RsfS is a bacterial ribosomal silencing factor that keeps the large and small ribosomal subunits from joining. The site bound by this antibody Fv ran from an exposed hydrophobic loop across a β-sheet face to a helical region near the C-terminus, with acidic side chains along its edges. All structures and binding effects described here came from computation, not experiment.

Target sequence: MNQKSILKIAAAACDDKRAEDILALDMEGISLVADYFLICHGNSDKQVQAIAREIKDQADENGIQVKKMEGFDEARWVLVDLGDVVVHVFHKDERSYYNLEKLWGDAPLADLDFGMNQ

Starting Fv: VH: QVQLVESGGGVVRPGRSLRLSCAASGFTFSSYSMNWVRQAPGKGLEWVAYIKYDGSSKYYRDSVKGRFTISRDDSKNTLYLQMNSLRTEDTAVYYCARQERVVTPNHVLGVVFDVWGLGTTVTVSS VL: DIVMTQSPLSLSVTPGEPASISCRSSQSLQVTEGDAYLDWYLQKPGHSPQLLIYLMSHRASGVPDRFSGSGSGTEYTLKISRVEAEDVGVYYCMQGLNITHTFGQGTKLEIK

Modelled complex:
Amino acid sequence: MNQKSILKIAAAACDDKRAEDILALDMEGISLVADYFLICHGNSDKQVQAIAREIKDQADENGIQVKKMEGFDEARWVLVDLGDVVVHVFHKDERSYYNLEKLWGDAPLADLDFGMNQ
Amino acid sequence: QVQLVESGGGVVRPGRSLRLSCAASGFTFSSYSMNWVRQAPGKGLEWVAYIKYDGSSKYYRDSVKGRFTISRDDSKNTLYLQMNSLRTEDTAVYYCARQERVVTPNHVLGVVFDVWGLGTTVTVSS
Amino acid sequence: DIVMTQSPLSLSVTPGEPASISCRSSQSLQVTEGDAYLDWYLQKPGHSPQLLIYLMSHRASGVPDRFSGSGSGTEYTLKISRVEAEDVGVYYCMQGLNITHTFGQGTKLEIK
Repeated sequence: MNQKSILKIAAAACDDKRAEDILALDMEGISLVADYFLICHGNSDKQVQAIAREIKDQADENGIQVKKMEGFDEARWVLVDLGDVVVHVFHKDERSYYNLEKLWGDAPLADLDFGMNQ
Repeated sequence: QVQLVESGGGVVRPGRSLRLSCAASGFTFSSYSMNWVRQAPGKGLEWVAYIKYDGSSKYYRDSVKGRFTISRDDSKNTLYLQMNSLRTEDTAVYYCARQERVVTPNHVLGVVFDVWGLGTTVTVSS
Repeated sequence: DIVMTQSPLSLSVTPGEPASISCRSSQSLQVTEGDAYLDWYLQKPGHSPQLLIYLMSHRASGVPDRFSGSGSGTEYTLKISRVEAEDVGVYYCMQGLNITHTFGQGTKLEIK
């Protein structure tokens, strides 16, 4: 499955659990860690966990290997490693502190299309 | 035993070509992105080229773009570096390196070169 | 490209004594207080490089705990608490922040 399809599946999982400020950085040619970073936040520990769990569930259903999930229990910053796509799910209070967008400020934004139907 | 062994180095005149090979064993080669790193005589390490695990992306240092081509043949567990239009400044020991993903308890994901080959020497001289 | 500058370029250490090697980057590599995109490699005489420290402070598998890494912002340090004969070689820092990986010049460590 190509990295764009993985990105769309992960972004849809974030959206389904009402993650806020869903942002994708196109890391191709910039970092060797992944092709895309997907960044979002939830407003509570429970929402952060629900977002991360949904990403894992949708990845499993689509045959995408979840290589690693770190920080799930604390629910302040959850890393979900899907290989070519790396997802960062923050609690809202932590997102501006780490500001991953700033670290790779030269990375272009990737378009996320959530409108598969009305 | 995880191992990388380079071959194909030699002595050539400027403007000529060489093809380096890196034979991998002891791991699932098709699961790993790979790199070439070189070391000029008496100098430090210099990254040269990258190829993604599925071959879909390749990146080069600026000084070799258009002259060098990285490639892989997963059926032979072999990484290649085709070096065209060689220059004297390309003289170095060339290493292949396996790229591995690492993660910290603080949720930071990075990549490292965890396995290196033995190196093969390329000398470009008049 | 991110420029990596090591100091010293050479040092001579009495066995059992500590050693410290510095690496400065032309831009910040820091992600968290404990992690940065800065790795350390050792090239022993006659050998290829080997990974020592990844992401600033984390020892690679099999690396003795006398090796430690630290830093912040643009300044990073590798420390060896008690130098041993097997520690001889050239130490390189490398930035892993972007795709164009760059190494420091190397620091040659010798035994007095």

Numbering is sequential along each chain, and binder residues are marked VH or VL. In the starting model, VH Tyr50, Tyr59 and Val111 joined VL Ile99 and His101 around target Leu32, while VH Lys52 paired with target Asp35 and Asp84. Each step was made on, and compared with, the template, meaning the best design up to that point.

The first step, VH p.Arg101Asn/p.Leu109Val in CDR-H3, was predicted to bind worse. The arginine had formed a salt bridge with target Asp81 and hydrogen bonds to the backbone of target Val33 and Gly83, whereas asparagine hardly reached the surface. Valine kept the leucine's contacts with target Val33 and Val86 and added Leu79, so losing the arginine was the likelier cause.

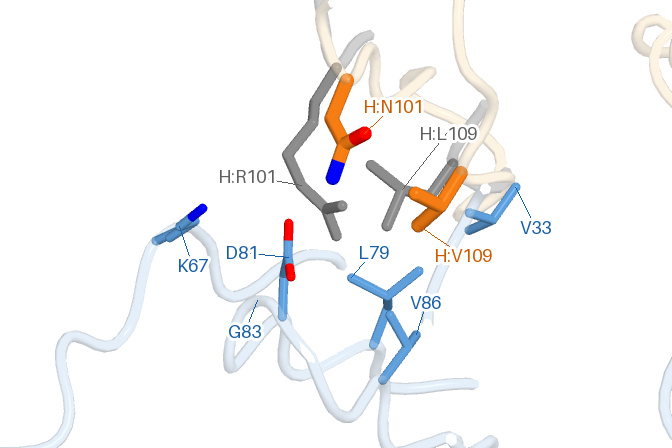
VH p.Arg101Asn/p.Leu109Val near target Val33, Asp81, Gly83 and Val86, with old side chains gray, new ones orange and target residues blue. In every panel, a dashed line is a polar contact in that particular model; the discussion ignores those that don't recur across predictions.

VH p.Arg101Thr/VL p.Tyr37Lys was inferior by the score. Threonine only grazed target Lys68 and made none of the arginine's polar bonds. In CDR-L1, lysine gave up the tyrosine's packing against target Trp104 and found no stable partner. Either loss could have mattered.

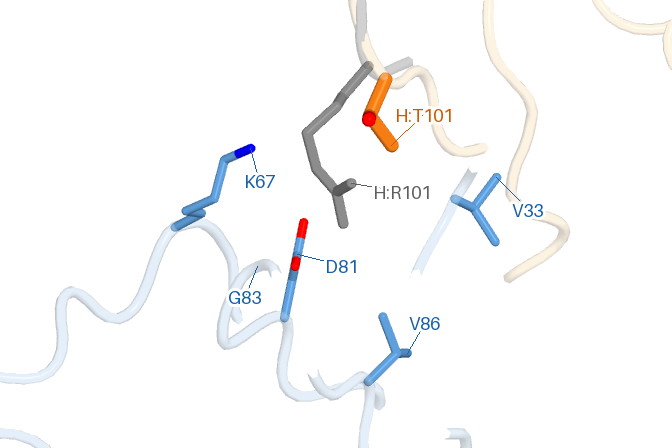
VH p.Arg101Thr with target Val33, Asp81 and Gly83.

With VL p.Thr100Pro in CDR-L3, the Fv was predicted to bind far better, and it became the template. Neither side chain made steady contact with RsfS, so direct contacts did not explain the gain. Elsewhere, VH Gln99 acquired a hydrogen bond to the backbone of target Leu32, and VH Leu109 reached target Leu79 and Asp81. Proline restricts the backbone and may have held CDR-L3 in a favorable shape.

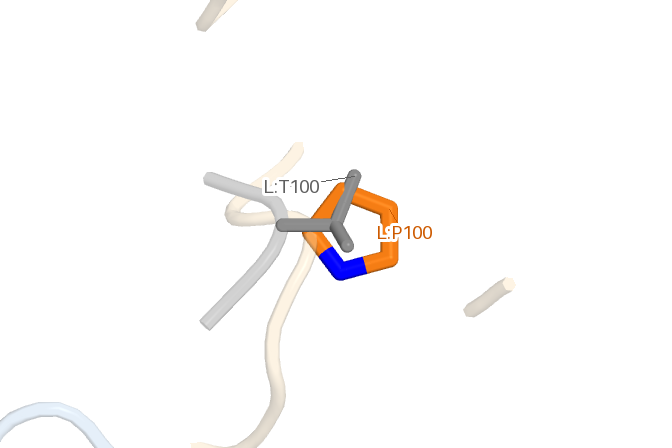
VL p.Thr100Pro, with no target residue close enough to draw.

VH p.His107Pro/VL p.Asn98Arg was superior by the score, and both mutations were carried forward. The CDR-H3 proline lay against target Glu70 and Trp77 as histidine had, but exchanged Gly71 for the hydrophobic Leu79. In CDR-L3, the asparagine's hydrogen bond to target Trp104 gave way to an arginine that bonded to the backbone of target Leu103 and formed a salt bridge with Asp106. Both changes made chemical sense, and their contributions could not be separated.

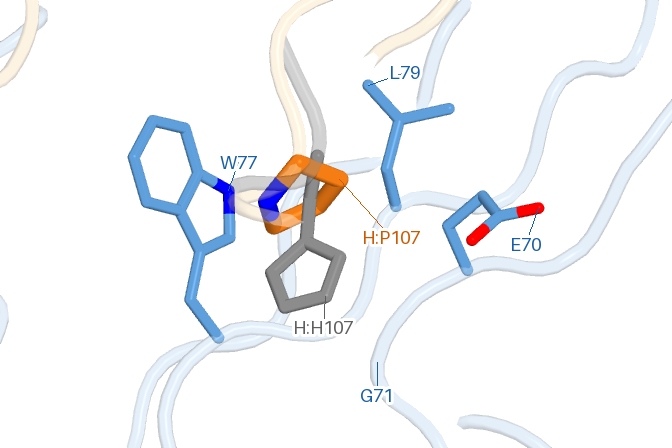
VH p.His107Pro beside target Glu70, Gly71, Trp77 and Leu79.

VL p.His101Leu left predicted binding about the same, so the template stood. Leucine rested against target Leu32 as the CDR-L3 histidine had, suggesting that this contact did not require an imidazole. Nearby contacts showed both gains and losses.

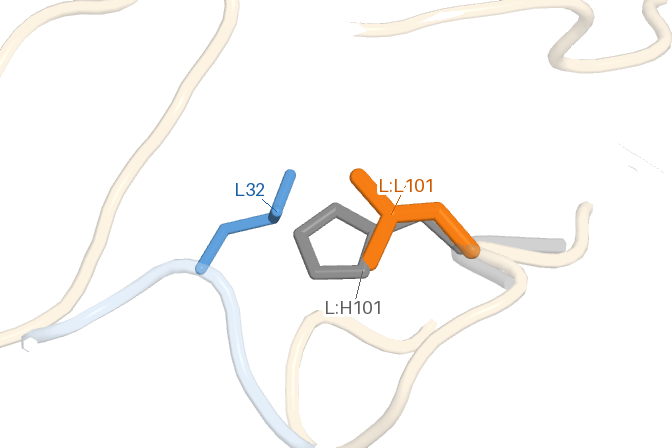
VL p.His101Leu next to target Leu32.

The variant with VH p.Pro107Trp was predicted to bind worse. Tryptophan reproduced the earlier histidine's contacts with target Glu70, Gly71 and Trp77, leaving target Leu79 to VH Leu109. Proline's compact ring, or its hold on the backbone, probably suited this stretch of sheet better than a bulky aromatic group.

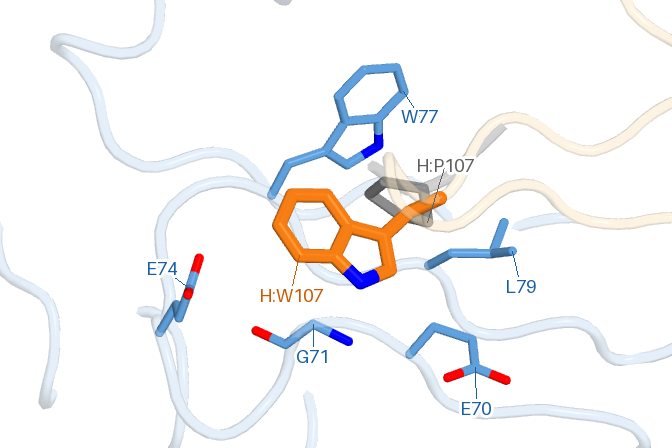
VH p.Pro107Trp among target Glu70, Gly71, Glu74, Trp77 and Leu79.

VH p.Asn106Ile/VL p.Ile99Val was level with the template by the score and was not kept. In CDR-H3, isoleucine settled onto target Trp77, which asparagine had only brushed. The CDR-L3 valine preserved the packing along target Gly29 through Leu32 and the main-chain hydrogen bond with target Ile30, which requires no particular side chain.

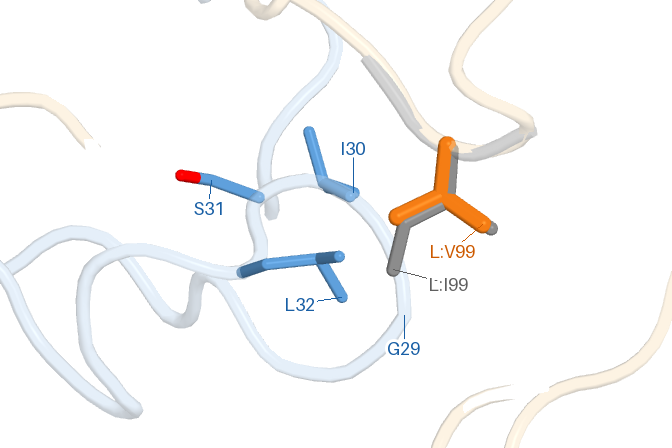
VL p.Ile99Val along target Gly29, Ile30, Ser31 and Leu32.

In CDR-H2, VH p.Tyr50Asn made no appreciable difference to predicted binding, and the template stayed. The smaller, polar asparagine still met target Leu32, so the aromatic ring appeared dispensable on this side of the pocket.

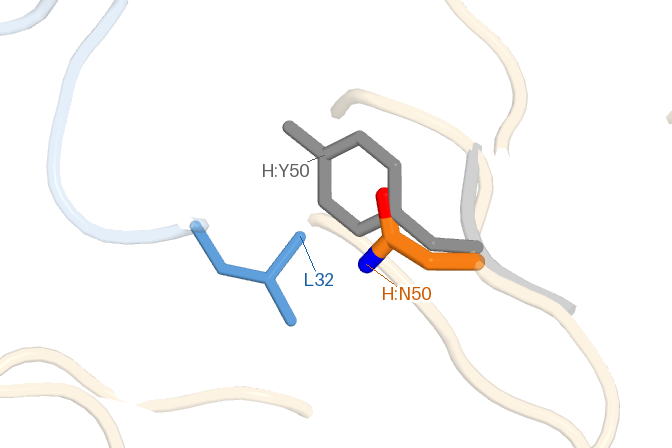
VH p.Tyr50Asn beside target Leu32.

VH p.Pro105Leu/VL p.Arg98Phe was predicted to bind about as well as the template and did not replace it. Both proline and leucine merely skimmed target Glu70. Phenylalanine surrendered the arginine's bonds to target Leu103 and Asp106 but lay against target Ile30 and Trp104. Hydrophobic burial may have compensated for the polar contacts.

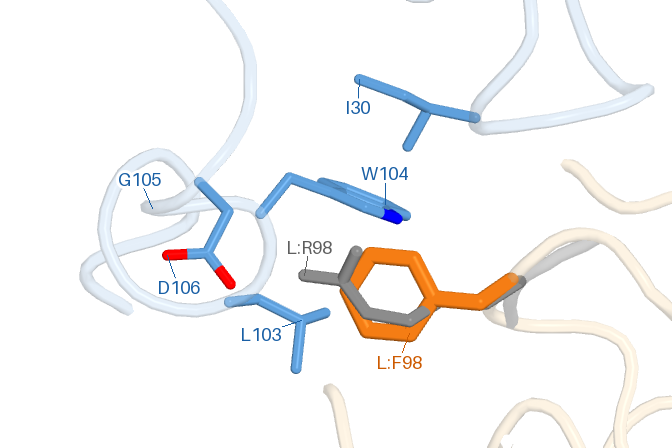
VL p.Arg98Phe with target Ile30, Leu103, Trp104 and Asp106.

By the score, VH p.Arg101Phe/p.Pro107Glu was far inferior. Phenylalanine touched target Val33 but could supply neither the salt bridge to target Asp81 nor the arginine's hydrogen bonds. Glutamate retained the proline's contacts, yet placed a negative charge beside target Glu70 and against hydrophobic Trp77 and Leu79. VL Thr32 also lost its hold on target Trp77 and Tyr98. Both mutations plausibly contributed.

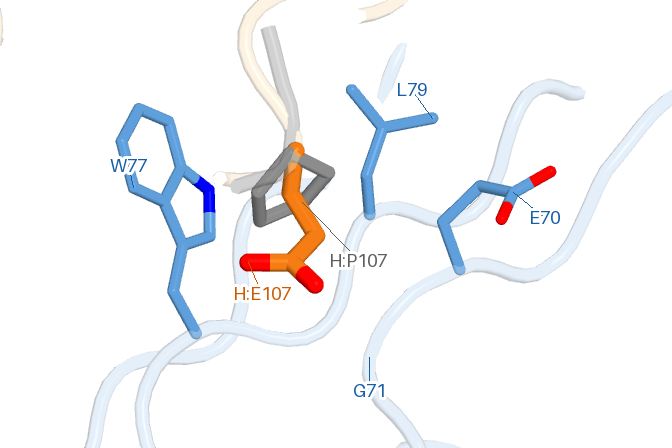
VH p.Pro107Glu near target Glu70, Gly71, Trp77 and Leu79.

Predicted binding was essentially unchanged by VH p.Asn106Ser, which was not retained. Serine, like asparagine, made only glancing contact with target Trp77. Together with the earlier isoleucine, this suggested a permissive position at the rim.

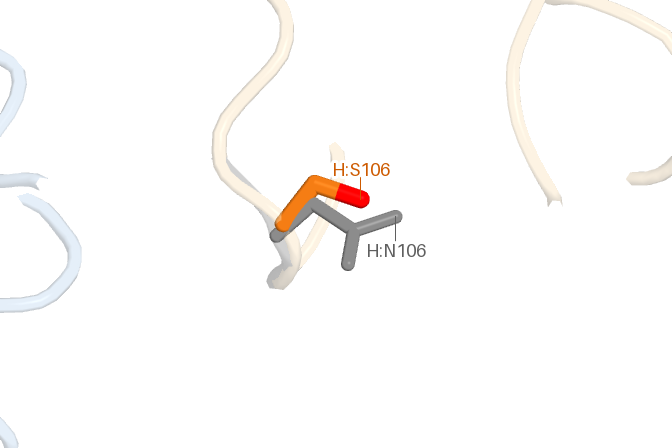
VH p.Asn106Ser, with no target residue near enough to be shown.

VH p.Tyr59Asn/p.Val108Glu gave a design predicted to bind worse. The CDR-H2 tyrosine had covered target Gly29 and Leu32 and hydrogen-bonded to the glycine's backbone, while asparagine scarcely reached either. Glutamate remained as peripheral as valine but brought charge near target Trp77 and Leu79. VL Tyr37 and Leu97 also lost contacts around target Trp104. The missing tyrosine offered the simplest explanation, though that mutation was not tested alone.

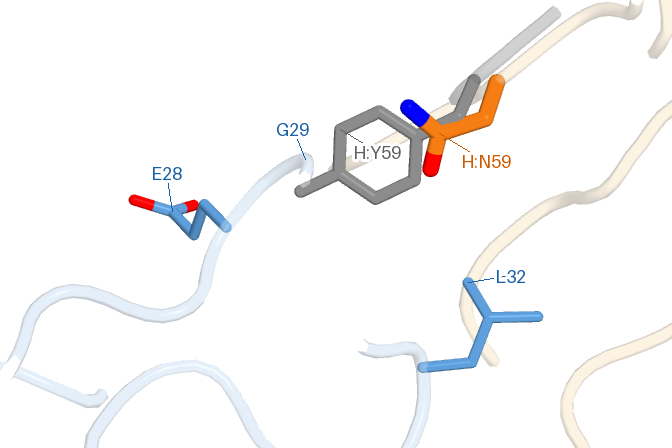
VH p.Tyr59Asn with target Glu28, Gly29 and Leu32.

VL p.His101Ile was comparable by the score, leaving the template in place. Isoleucine contacted target Leu32 just as histidine and leucine had, so a β-branched side chain also seemed to fit.

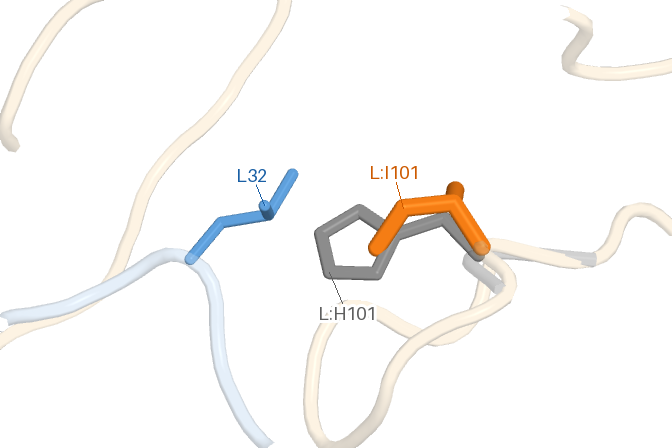
VL p.His101Ile beside target Leu32.

VH p.Ser31Asp/p.Gln99Leu was predicted to bind neither better nor worse and was set aside. The CDR-H1 position had no steady target contact with either side chain. In CDR-H3, leucine stayed against target Leu32 but lacked the glutamine's hydrogen bond to its backbone. That bond had appeared with VL p.Thr100Pro, and now looked unlikely to account for that large gain.

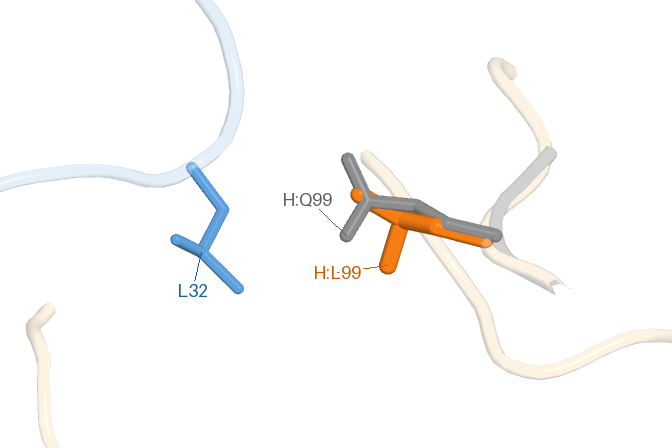
VH p.Gln99Leu next to target Leu32.

The score put VH p.Phe113Leu/VL p.His101Leu roughly on a par with the template, which was retained. Neither residue at VH 113 engaged RsfS steadily, and the VL leucine again met target Leu32. Several CDR-H3 contacts shifted, and the VH Gln99 hydrogen bond disappeared without evident net cost.

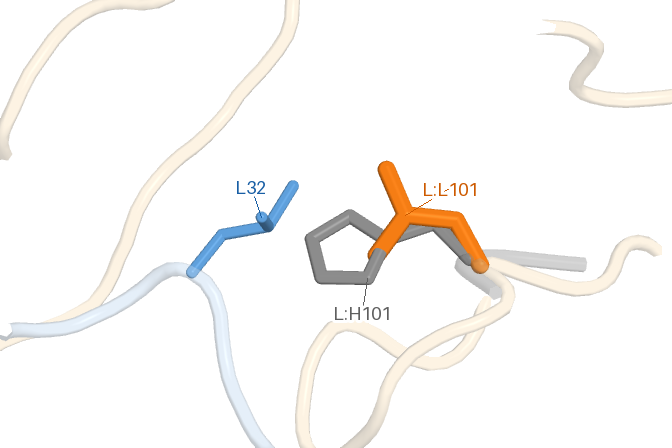
VL p.His101Leu with target Leu32.

The best design overall was VH p.His107Pro/VL p.Asn98Arg/VL p.Thr100Pro. It was predicted to bind far better than the starting Fv, and its interface was modelled with confidence.

Final Fv: VH: QVQLVESGGGVVRPGRSLRLSCAASGFTFSSYSMNWVRQAPGKGLEWVAYIKYDGSSKYYRDSVKGRFTISRDDSKNTLYLQMNSLRTEDTAVYYCARQERVVTPNPVLGVVFDVWGLGTTVTVSS VL: DIVMTQSPLSLSVTPGEPASISCRSSQSLQVTEGDAYLDWYLQKPGHSPQLLIYLMSHRASGVPDRFSGSGSGTEYTLKISRVEAEDVGVYYCMQGLRIPHTFGQGTKLEIK

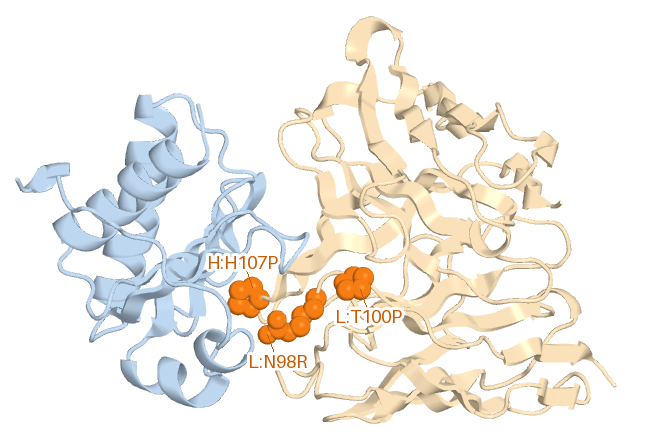
The whole final complex, with RsfS pale blue, the Fv pale orange and side chains that differ from the start as orange spheres.

The predictions favored a binder that enclosed target Leu32 and met the acidic edge with positive charge. Arginine at VH 101 appeared central, since every variant lacking it fared worse, although each carried a second mutation. VH Lys52 supplied further salt bridges but was never varied. The preferred design also had tyrosine at VH 59 over target Gly29, a compact proline at VH 107 against target Trp77 and Leu79, and proline at VL 100, the clearest single gain despite having no steady target contact.

There was more latitude elsewhere: arginine or phenylalanine at VL 98, isoleucine or valine at VL 99, histidine, leucine or isoleucine at VL 101, and alternatives at VH 50, 99 and 106. The predictions argued against a bulky aromatic at VH 107 and, less directly, against removing VH Arg101, shortening VH Tyr59 or placing acidic side chains at VH 107 and 108.